Engineer: A lone histidine sits on the helical face of this site, in a PKD domain-containing protein from Candidatus Kuenenbacteria bacterium RIFCSPHIGHO2_12_FULL_42_14.

The target sequence is: MSDKVKFLEKPYLRLRKAEVKGNSVTIGIEKYVLYDFPLGSGKKADEDREALLHLVKDNFAILIDYWAVDWDYDGLTFKSQWQDLRGLGRKTKIVTTEKEHIYEKVGKHTIAVRVVDIFGNDATATMEVKI

The starting nanobody is: QVQLQESGGGLVQPGGSLRLSCTASESLDSFFAVGWYRQISGKERELVARINIYGPRIDYSDSVKGRFTITRDNTKNTVYLQMNSLKRGDTAVYYCNAFQIPRSKLNSIWGQGTQVTVSS

Predicted complex (target, then binder):
């Protein structure tokens, strides 16, 4: 038995460098990497894992259930001010990976991004922008 | 419940061609990928070809590259596998497979399979 202790690999989330034009900021998700797909073991799970891995190489956003942005994160409480969710039922969609926001106040703003994937894992990243 | 219906299998001589069809009971846009696996007698099932529905990727196993072509027709909810230059080693049951990723759940759907026999 090679594994008596189960590793929990946290997802890796990296944001793109913010694009600032006047009071407009565009942010985006550059990478989302999940190191373990909780699909179990066996031939079917291995086939599904291989298929999902290849699809993710084409577009990591397939892993994202939803993501949300807090444009003025206070360091304490995440306030979802915008979100994009994948579809349900008969129609499947892939979330977008970028969002533009227009600030009304000049100054330094902390942006928080939260990603939740199709397996229920989450990851948060922050960045600062100066308007 | 999603169903996949394969057709087009049969007996063919080495060097010949066959075209397999897989028709889904719903729109192909409801899947993330649709493709073909095969099971050669006495071996584990293996990938043959797969189309990513929401991206440009098409995967082929090395053993079929250049000989097999996977295509789709969204108006008929059908994926095709054109198999050219068939070899005796291509003899297998061919299965259609589709992936759905409904919210918070991966769903892998399989057809019943269609026999392809390459023999002189």
């Amino acid at each position: 038995m090679s594994d008596k202790v189960k590793f929990l690999e946290k997802p890796y989330l990296r944001l793109r460098k913010a694009e600032v034009k006047g009071n407009s900021v565009t942010i985006g998700i550059e990478k989302y990497v999940l190191y373990d797909f909780p699909l179990g073991s066996g031939k079917k799970a291995d086939e599904d894992r291989e298929a999902l891995l290849h699809l993710v190489k084409d577009n990591f956003a397939i892993l994202i259930d939803y993501w949300a942005v807090d444009w003025d994160y206070d360091g304490l409480t995440f306030k979802s001010q915008w979100q994009d969710l994948r579809g349900l039922g008969r129609k499947t969609k892939i979330v977008t990976t970028e969002k533009e926001h227009i600030y009304e106040k000049v100054g330094k703003h902390t942006i928080a991004v939260r990603v939740v994937d199709i397996f229920g894992n989450d990851a948060t990243a922050t960045m600062e922008v100066k308007i | 419940q999603v169903q996949l219906q394969e057709s087009g299998g049969g007996l063919v001589q080495p060097g010949g061609s066959l075209r397999l069809s897989c028709t889904a009971s719903e729109s192909l846009d409801s899947f993330f990928a649709v493709g073909w696996y095969r099971q050669i007698s006495g071996k584990e099932r293996e990938l043959v070809a797969r189309i990513n529905i929401y991206g440009p990727r098409i995967d082929y196993s090395d053993s079929v590259k250049g000989r097999f072509t996977i295509t789709r027709d969204n108006t008929k909810n059908t994926v095709y596998l054109q198999m050219n230059s068939l070899k005796r080693g291509d003899t297998a049951v061919y299965y259609c497979n589709a992936f759905q990723i409904p919210r918070s759940k991966l769903n892998s759907i399989w057809g019943q399979g269609t026999q392809v026999t390459v023999s002189s």

Analyst: All structures and binding outcomes here are computed predictions, and none comes from an assay. Numbering runs sequentially along each chain and follows no antibody scheme.

Engineer: What is your verdict on S104G in the binder's CDR3: a help, a hindrance, or neither?

Analyst: Neither, by prediction. The serine only grazes target D65 and I118. Glycine makes a backbone hydrogen bond with I118, and binder S30 meets target R90, but these bring no clear benefit. The start remains the parent sequence, the best so far, on which the next design builds.

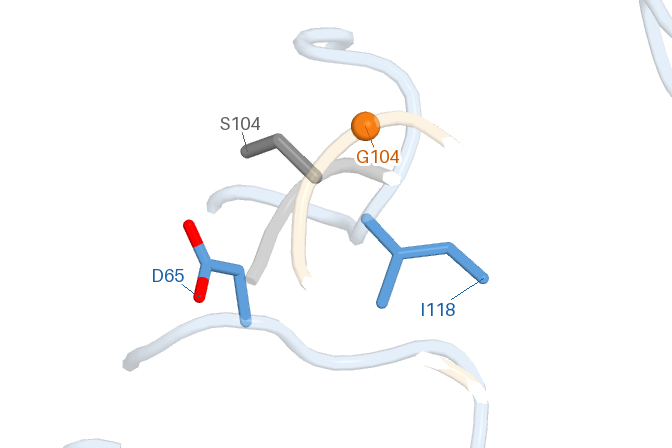
S104G beside target D65 and I118, with the old side chain gray, the new one orange and target residues blue. Here and below, any dashes link polar atoms that lie close in one sampled model; the discussion ignores those that don't recur across predictions.

Engineer: If the parent sequence acquires F32D in CDR1, which way does binding move?

Analyst: Upward, as modelled, so F32D is carried forward. Phenylalanine rests against target I62, T92 and I94. Aspartate keeps the first two contacts and adds a salt bridge to target R86, while binder R50 loses its hydrogen bond to target H54. This partly polar patch may suit a compact polar side chain better than an aromatic ring.

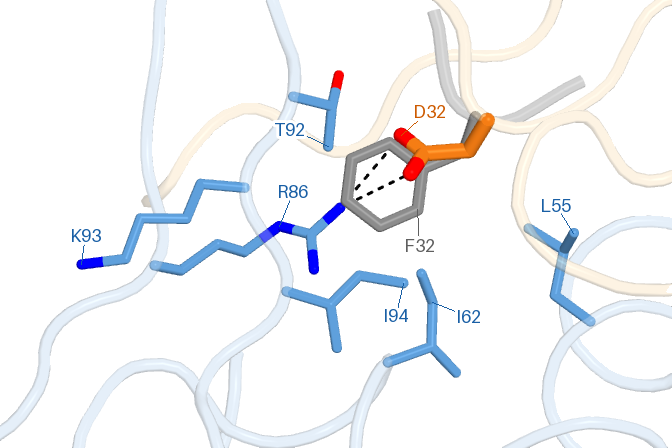
F32D with target I62, R86, T92 and I94.

Engineer: Does R103Y/S108L in CDR3 favour binding or disfavour it?

Analyst: It strongly disfavours predicted binding, and the pair is dropped. R103 has a salt bridge with target D65, whereas tyrosine lies against target G89 and R90 in a shifted pose. Leucine touches target D48 but cannot supply the hydrogen bond that S108 does. Two acidic residues lose polar partners, and either loss could matter.

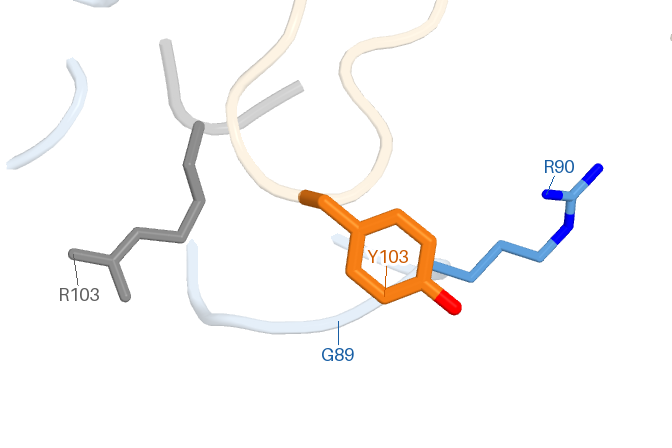
R103Y near target G89 and R90, with the old binder laid onto the new pose.

Engineer: Is R57Y in CDR2 better, worse, or the same as the parent sequence?

Analyst: Worse, in the prediction, so arginine stays. It lies against target H54 and the like-charged K57. Tyrosine removes that charge pairing and keeps both the H54 contact and a backbone hydrogen bond to target D58, but binder P56 comes away from D58. The rigid ring may fit this turn poorly.

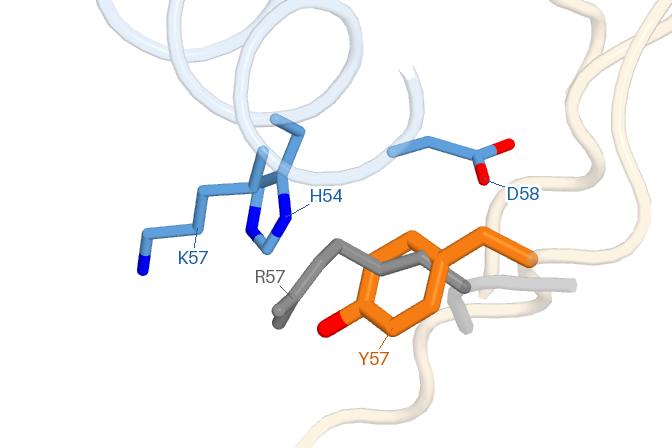
R57Y with target H54, K57 and D58.

Engineer: Is the neighbouring swap, P56T, a help or a hindrance?

Analyst: A large predicted hindrance, and it is discarded. Proline rests on target D58. Threonine hydrogen-bonds to it instead, but binder R57 loses its backbone bond to D58, and binder N52 leaves target L55. Proline's rigidity plausibly holds CDR2 in a shape that supports those contacts.

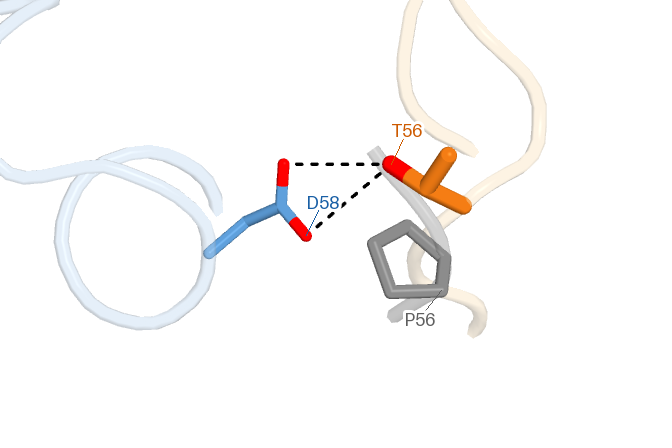
P56T beside target D58.

Engineer: Suppose CDR3 takes F99K. Where does binding go?

Analyst: Sharply downward, by prediction, so phenylalanine stays. Its ring covers target D48, A51, L52 and L55. The lysine design has no reliable placement, so its contacts are unknown. A charge is probably a poor match for this largely hydrophobic stretch of helix.

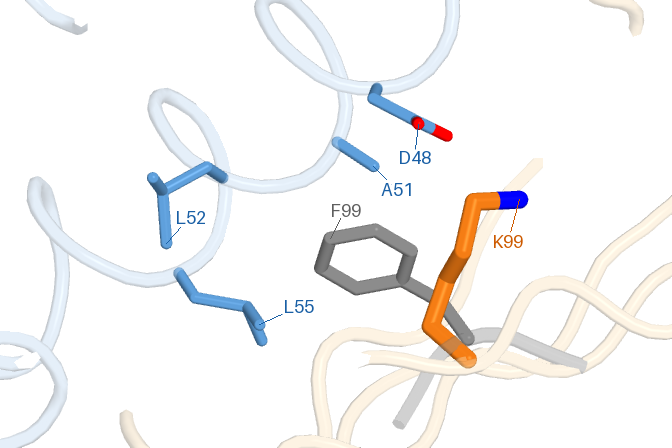
F99K laid onto the earlier design's pose, with target D48, A51, L52 and L55.

Engineer: Does S30N in CDR1 favour binding or disfavour it?

Analyst: Neither, the prediction suggests, and the parent sequence stands. Serine hydrogen-bonds with target R90 and T92, largely through backbone atoms, while asparagine only brushes that loop. Those bonds appear dispensable.

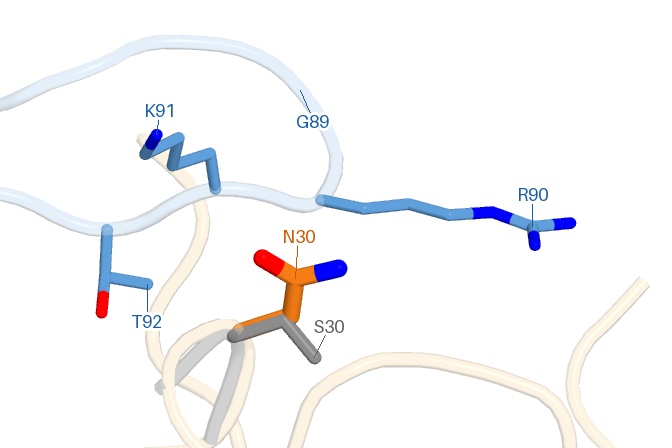
S30N with target G89, R90, K91 and T92.

Engineer: How does R50N/R57S in CDR2 compare: better, worse, or the same?

Analyst: Far worse, as computed, and the pair is set aside. R50 lies against target A51 and H54, whereas asparagine finds no lasting contact. S57 hydrogen-bonds to target D58 but gives up the arginine's contacts with H54 and K57. Binder D59 also loses H54. Uncovering the histidine may be the cost, though this design cannot separate the swaps.

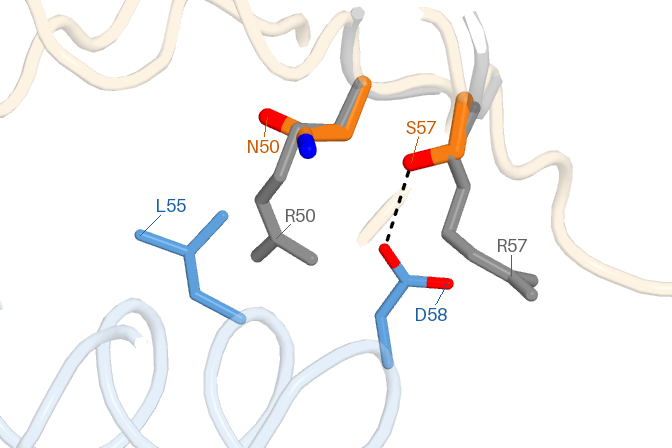
R50N/R57S near target L55 and D58, with the old binder laid onto the new pose.

Engineer: Your verdict on A33Q/S104G, in CDR1 and CDR3?

Analyst: A predicted help, and both swaps join the parent sequence. Alanine scarcely reaches target L55. Glutamine lies along target A51 and L55 and hydrogen-bonds to H54 and the A51 backbone, while binder N52 gains a bond to the H54 backbone. G104 only skims target I118. Since S104G alone changes little in the starting sequence, glutamine's longer reach is the likelier cause.

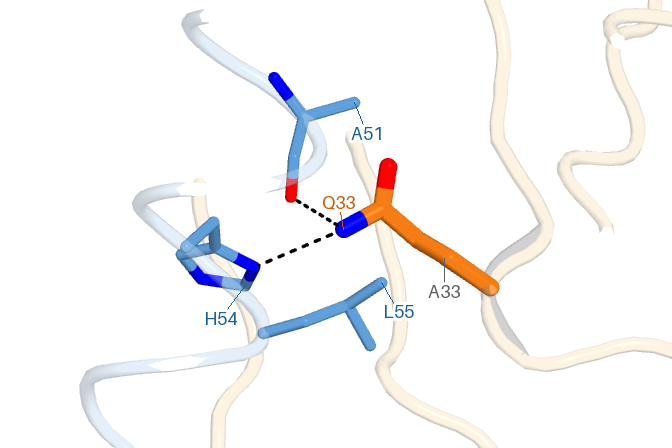
A33Q with target A51, H54 and L55.

Engineer: If this parent sequence acquires R57S alone, which way does binding move?

Analyst: Upward, in the model, and the swap is kept. Arginine here touches target H54 and K57 and forms a salt bridge with D58. Serine retains the H54 contact and the backbone bond to D58, replacing the salt bridge with a hydroxyl hydrogen bond. A small neutral donor may sit more comfortably here. That casts suspicion on R50N in the earlier pair, although the parent sequence differs.

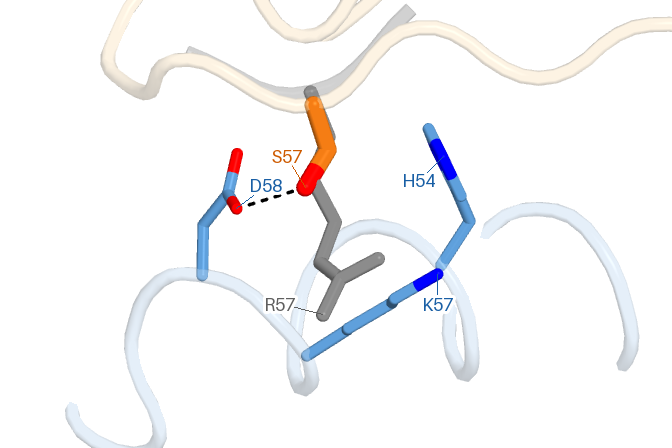
R57S with target H54, K57 and D58.

Engineer: Does D32T/S57T favour binding or disfavour it?

Analyst: It heavily disfavours modelled binding, so neither swap is kept. T32 still touches target L55, I62 and T92, but loses the salt bridge to R86 and the hydrogen bond to T92. T57 keeps serine's contacts, while binder R50 loses its bond to the target E50 backbone and binder N52 loses packing against H54. Threonine's branching might crowd either position, but the cause is unresolved.

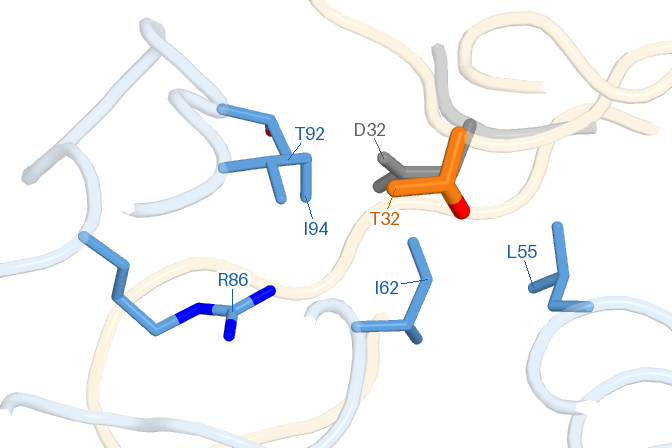
D32T with target L55, I62, R86 and T92.

Engineer: Is D59Y in CDR2 better, worse, or the same?

Analyst: Predicted to be worse, so aspartate remains. Both side chains lean on target H54. Binder Y37 gains contact with target E47, binder R50 trades its bond to target E50 for contact with A51, and binder N52 again loses packing against H54. These mixed changes do not clearly explain the decline.

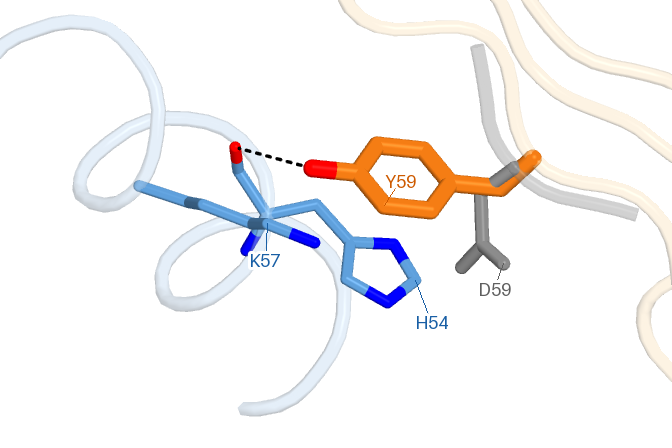
D59Y beside target H54 and K57.

Engineer: Would you call D32W/S108T a help, a hindrance, or neither?

Analyst: A major hindrance, as computed, and the pair is dropped. Tryptophan reaches target I94 but gives up aspartate's polar bonds to R86 and T92. T108 preserves the hydrogen bond to target D48. The result fits the idea that aromatic bulk is unwelcome at binder position 32, though S108T may contribute.

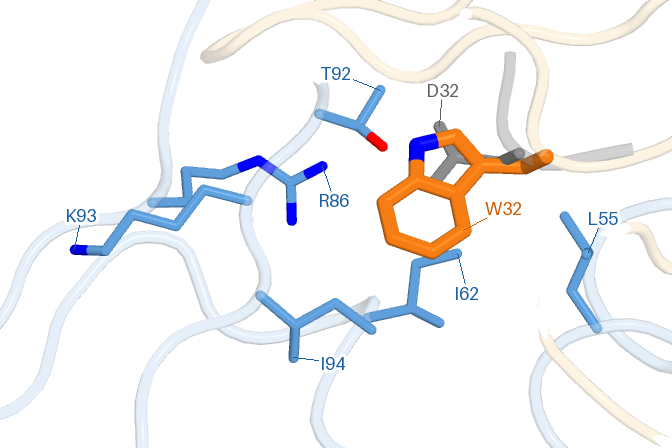
D32W with target I62, R86, T92 and I94.

Engineer: With G55S in CDR2, which direction does binding take?

Analyst: It is expected to stay about flat, and glycine is retained. Serine turns a glancing contact with target D58 into a closer one, but binder P56 loses its own. Binder F99 and L106 pick up target L52 and F119, respectively, with no clear net gain.

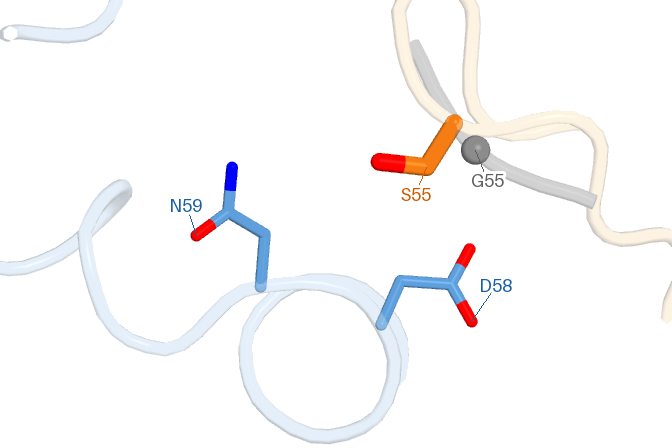
G55S beside target D58 and N59.

Engineer: Does D32N favour binding or disfavour it?

Analyst: Neither, it seems from the prediction, so D32 stays. Asparagine keeps the contact with target L55 but loses those with I62 and T92, along with the R86 salt bridge. That bridge therefore looks unnecessary. The size, shape and polarity that aspartate and asparagine share may count for more than charge.

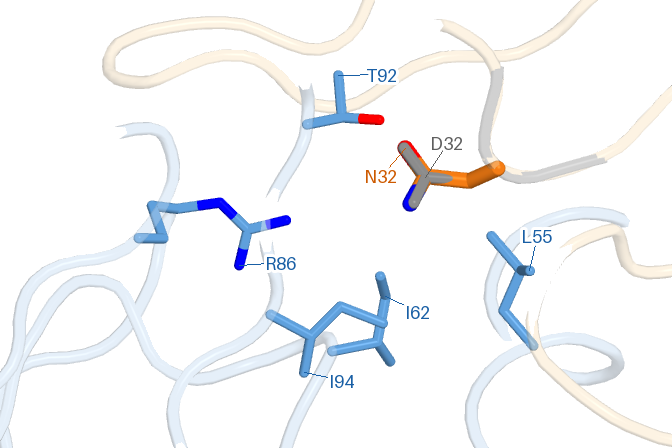
D32N with target L55, I62, R86 and T92.

Engineer: Is F99I/I101T in CDR3 better than the parent sequence, worse, or the same?

Analyst: Worse, as modelled, and it is left behind. F99 spans target D48, A51 and L55, while isoleucine reaches only A51. I101 nestles among target I62, R86 and I118; threonine keeps I118 and hydrogen-bonds to R86, but loses I62. Both swaps reduce hydrophobic coverage, so either could be responsible.

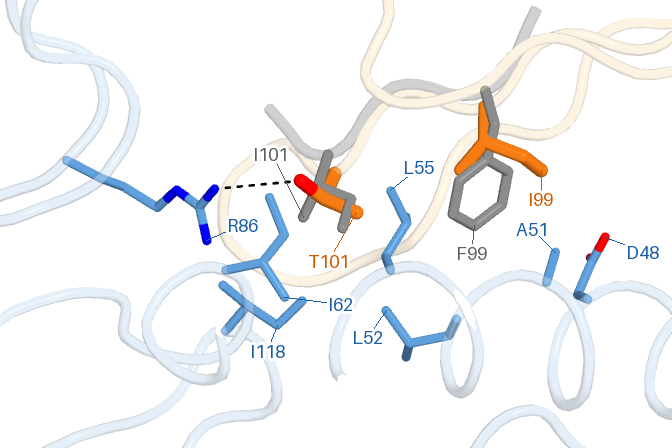
F99I/I101T with target D48, A51, L55, I62, R86 and I118.

Engineer: And your verdict on D59Q: help or hindrance?

Analyst: Neither, really, by prediction, and the parent sequence is unchanged. Glutamine touches target H54 as aspartate does. Binder R50 again exchanges its bond to target E50 for contact with A51, so that exchange alone is unlikely to explain the D59Y result.

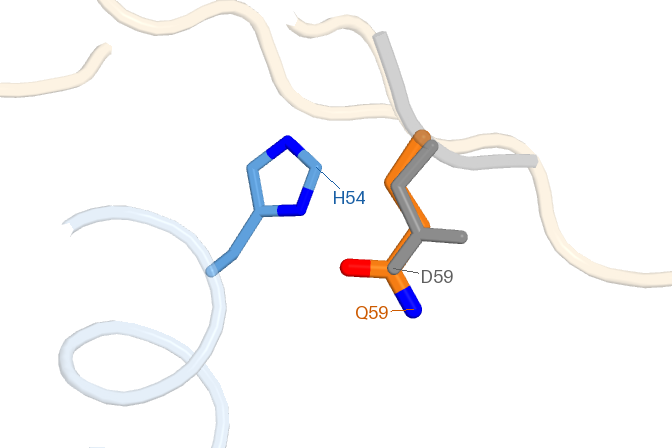
D59Q beside target H54.

Engineer: Which design comes out best overall?

Analyst: The one carrying F32D/A33Q/R57S/S104G. Its predicted binding is far better than that of the start, and its interface is modelled with confidence.

Its sequence is: QVQLQESGGGLVQPGGSLRLSCTASESLDSFDQVGWYRQISGKERELVARINIYGPSIDYSDSVKGRFTITRDNTKNTVYLQMNSLKRGDTAVYYCNAFQIPRGKLNSIWGQGTQVTVSS

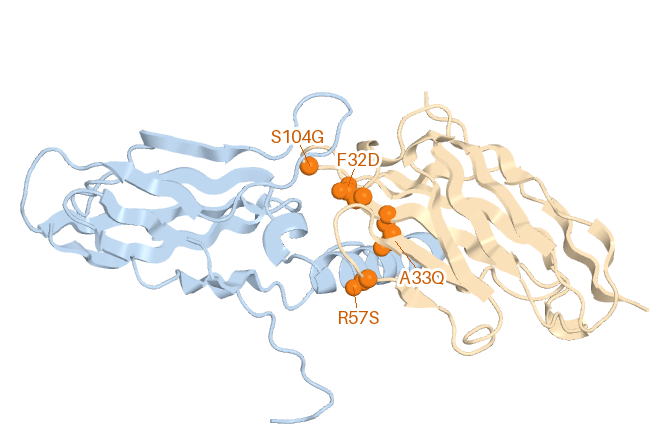
The final complex, with the target pale blue, the binder pale orange and side chains that differ from the start as orange spheres.

Engineer: So what does this target want from a binder?

Analyst: The predictions favour hydrophobic cover from CDR3, surrounded by well-fitted polar groups. Binder F99 supplies a ring over target A51 and L55, and binder I101 an aliphatic side chain against target I62 and I118. In CDR1, they favour aspartate or asparagine at 32 and, probably, a glutamine at 33 that reaches the helix. In CDR2, they favour proline at 56 and serine at 57 beside target D58, while 59 accepts aspartate or glutamine. Binder R50, R103 and S108 look worth keeping opposite target H54, D65 and D48, respectively, though that evidence comes from paired swaps.

The predictions argue against lysine at binder position 99, threonine at 56, and aromatic rings at 32, 57 or 59. Positions 30, 55 and 104 tolerate the modest swaps tried. A new hydrogen bond is no guarantee of better predicted binding, especially when neighbouring residues lose their contacts.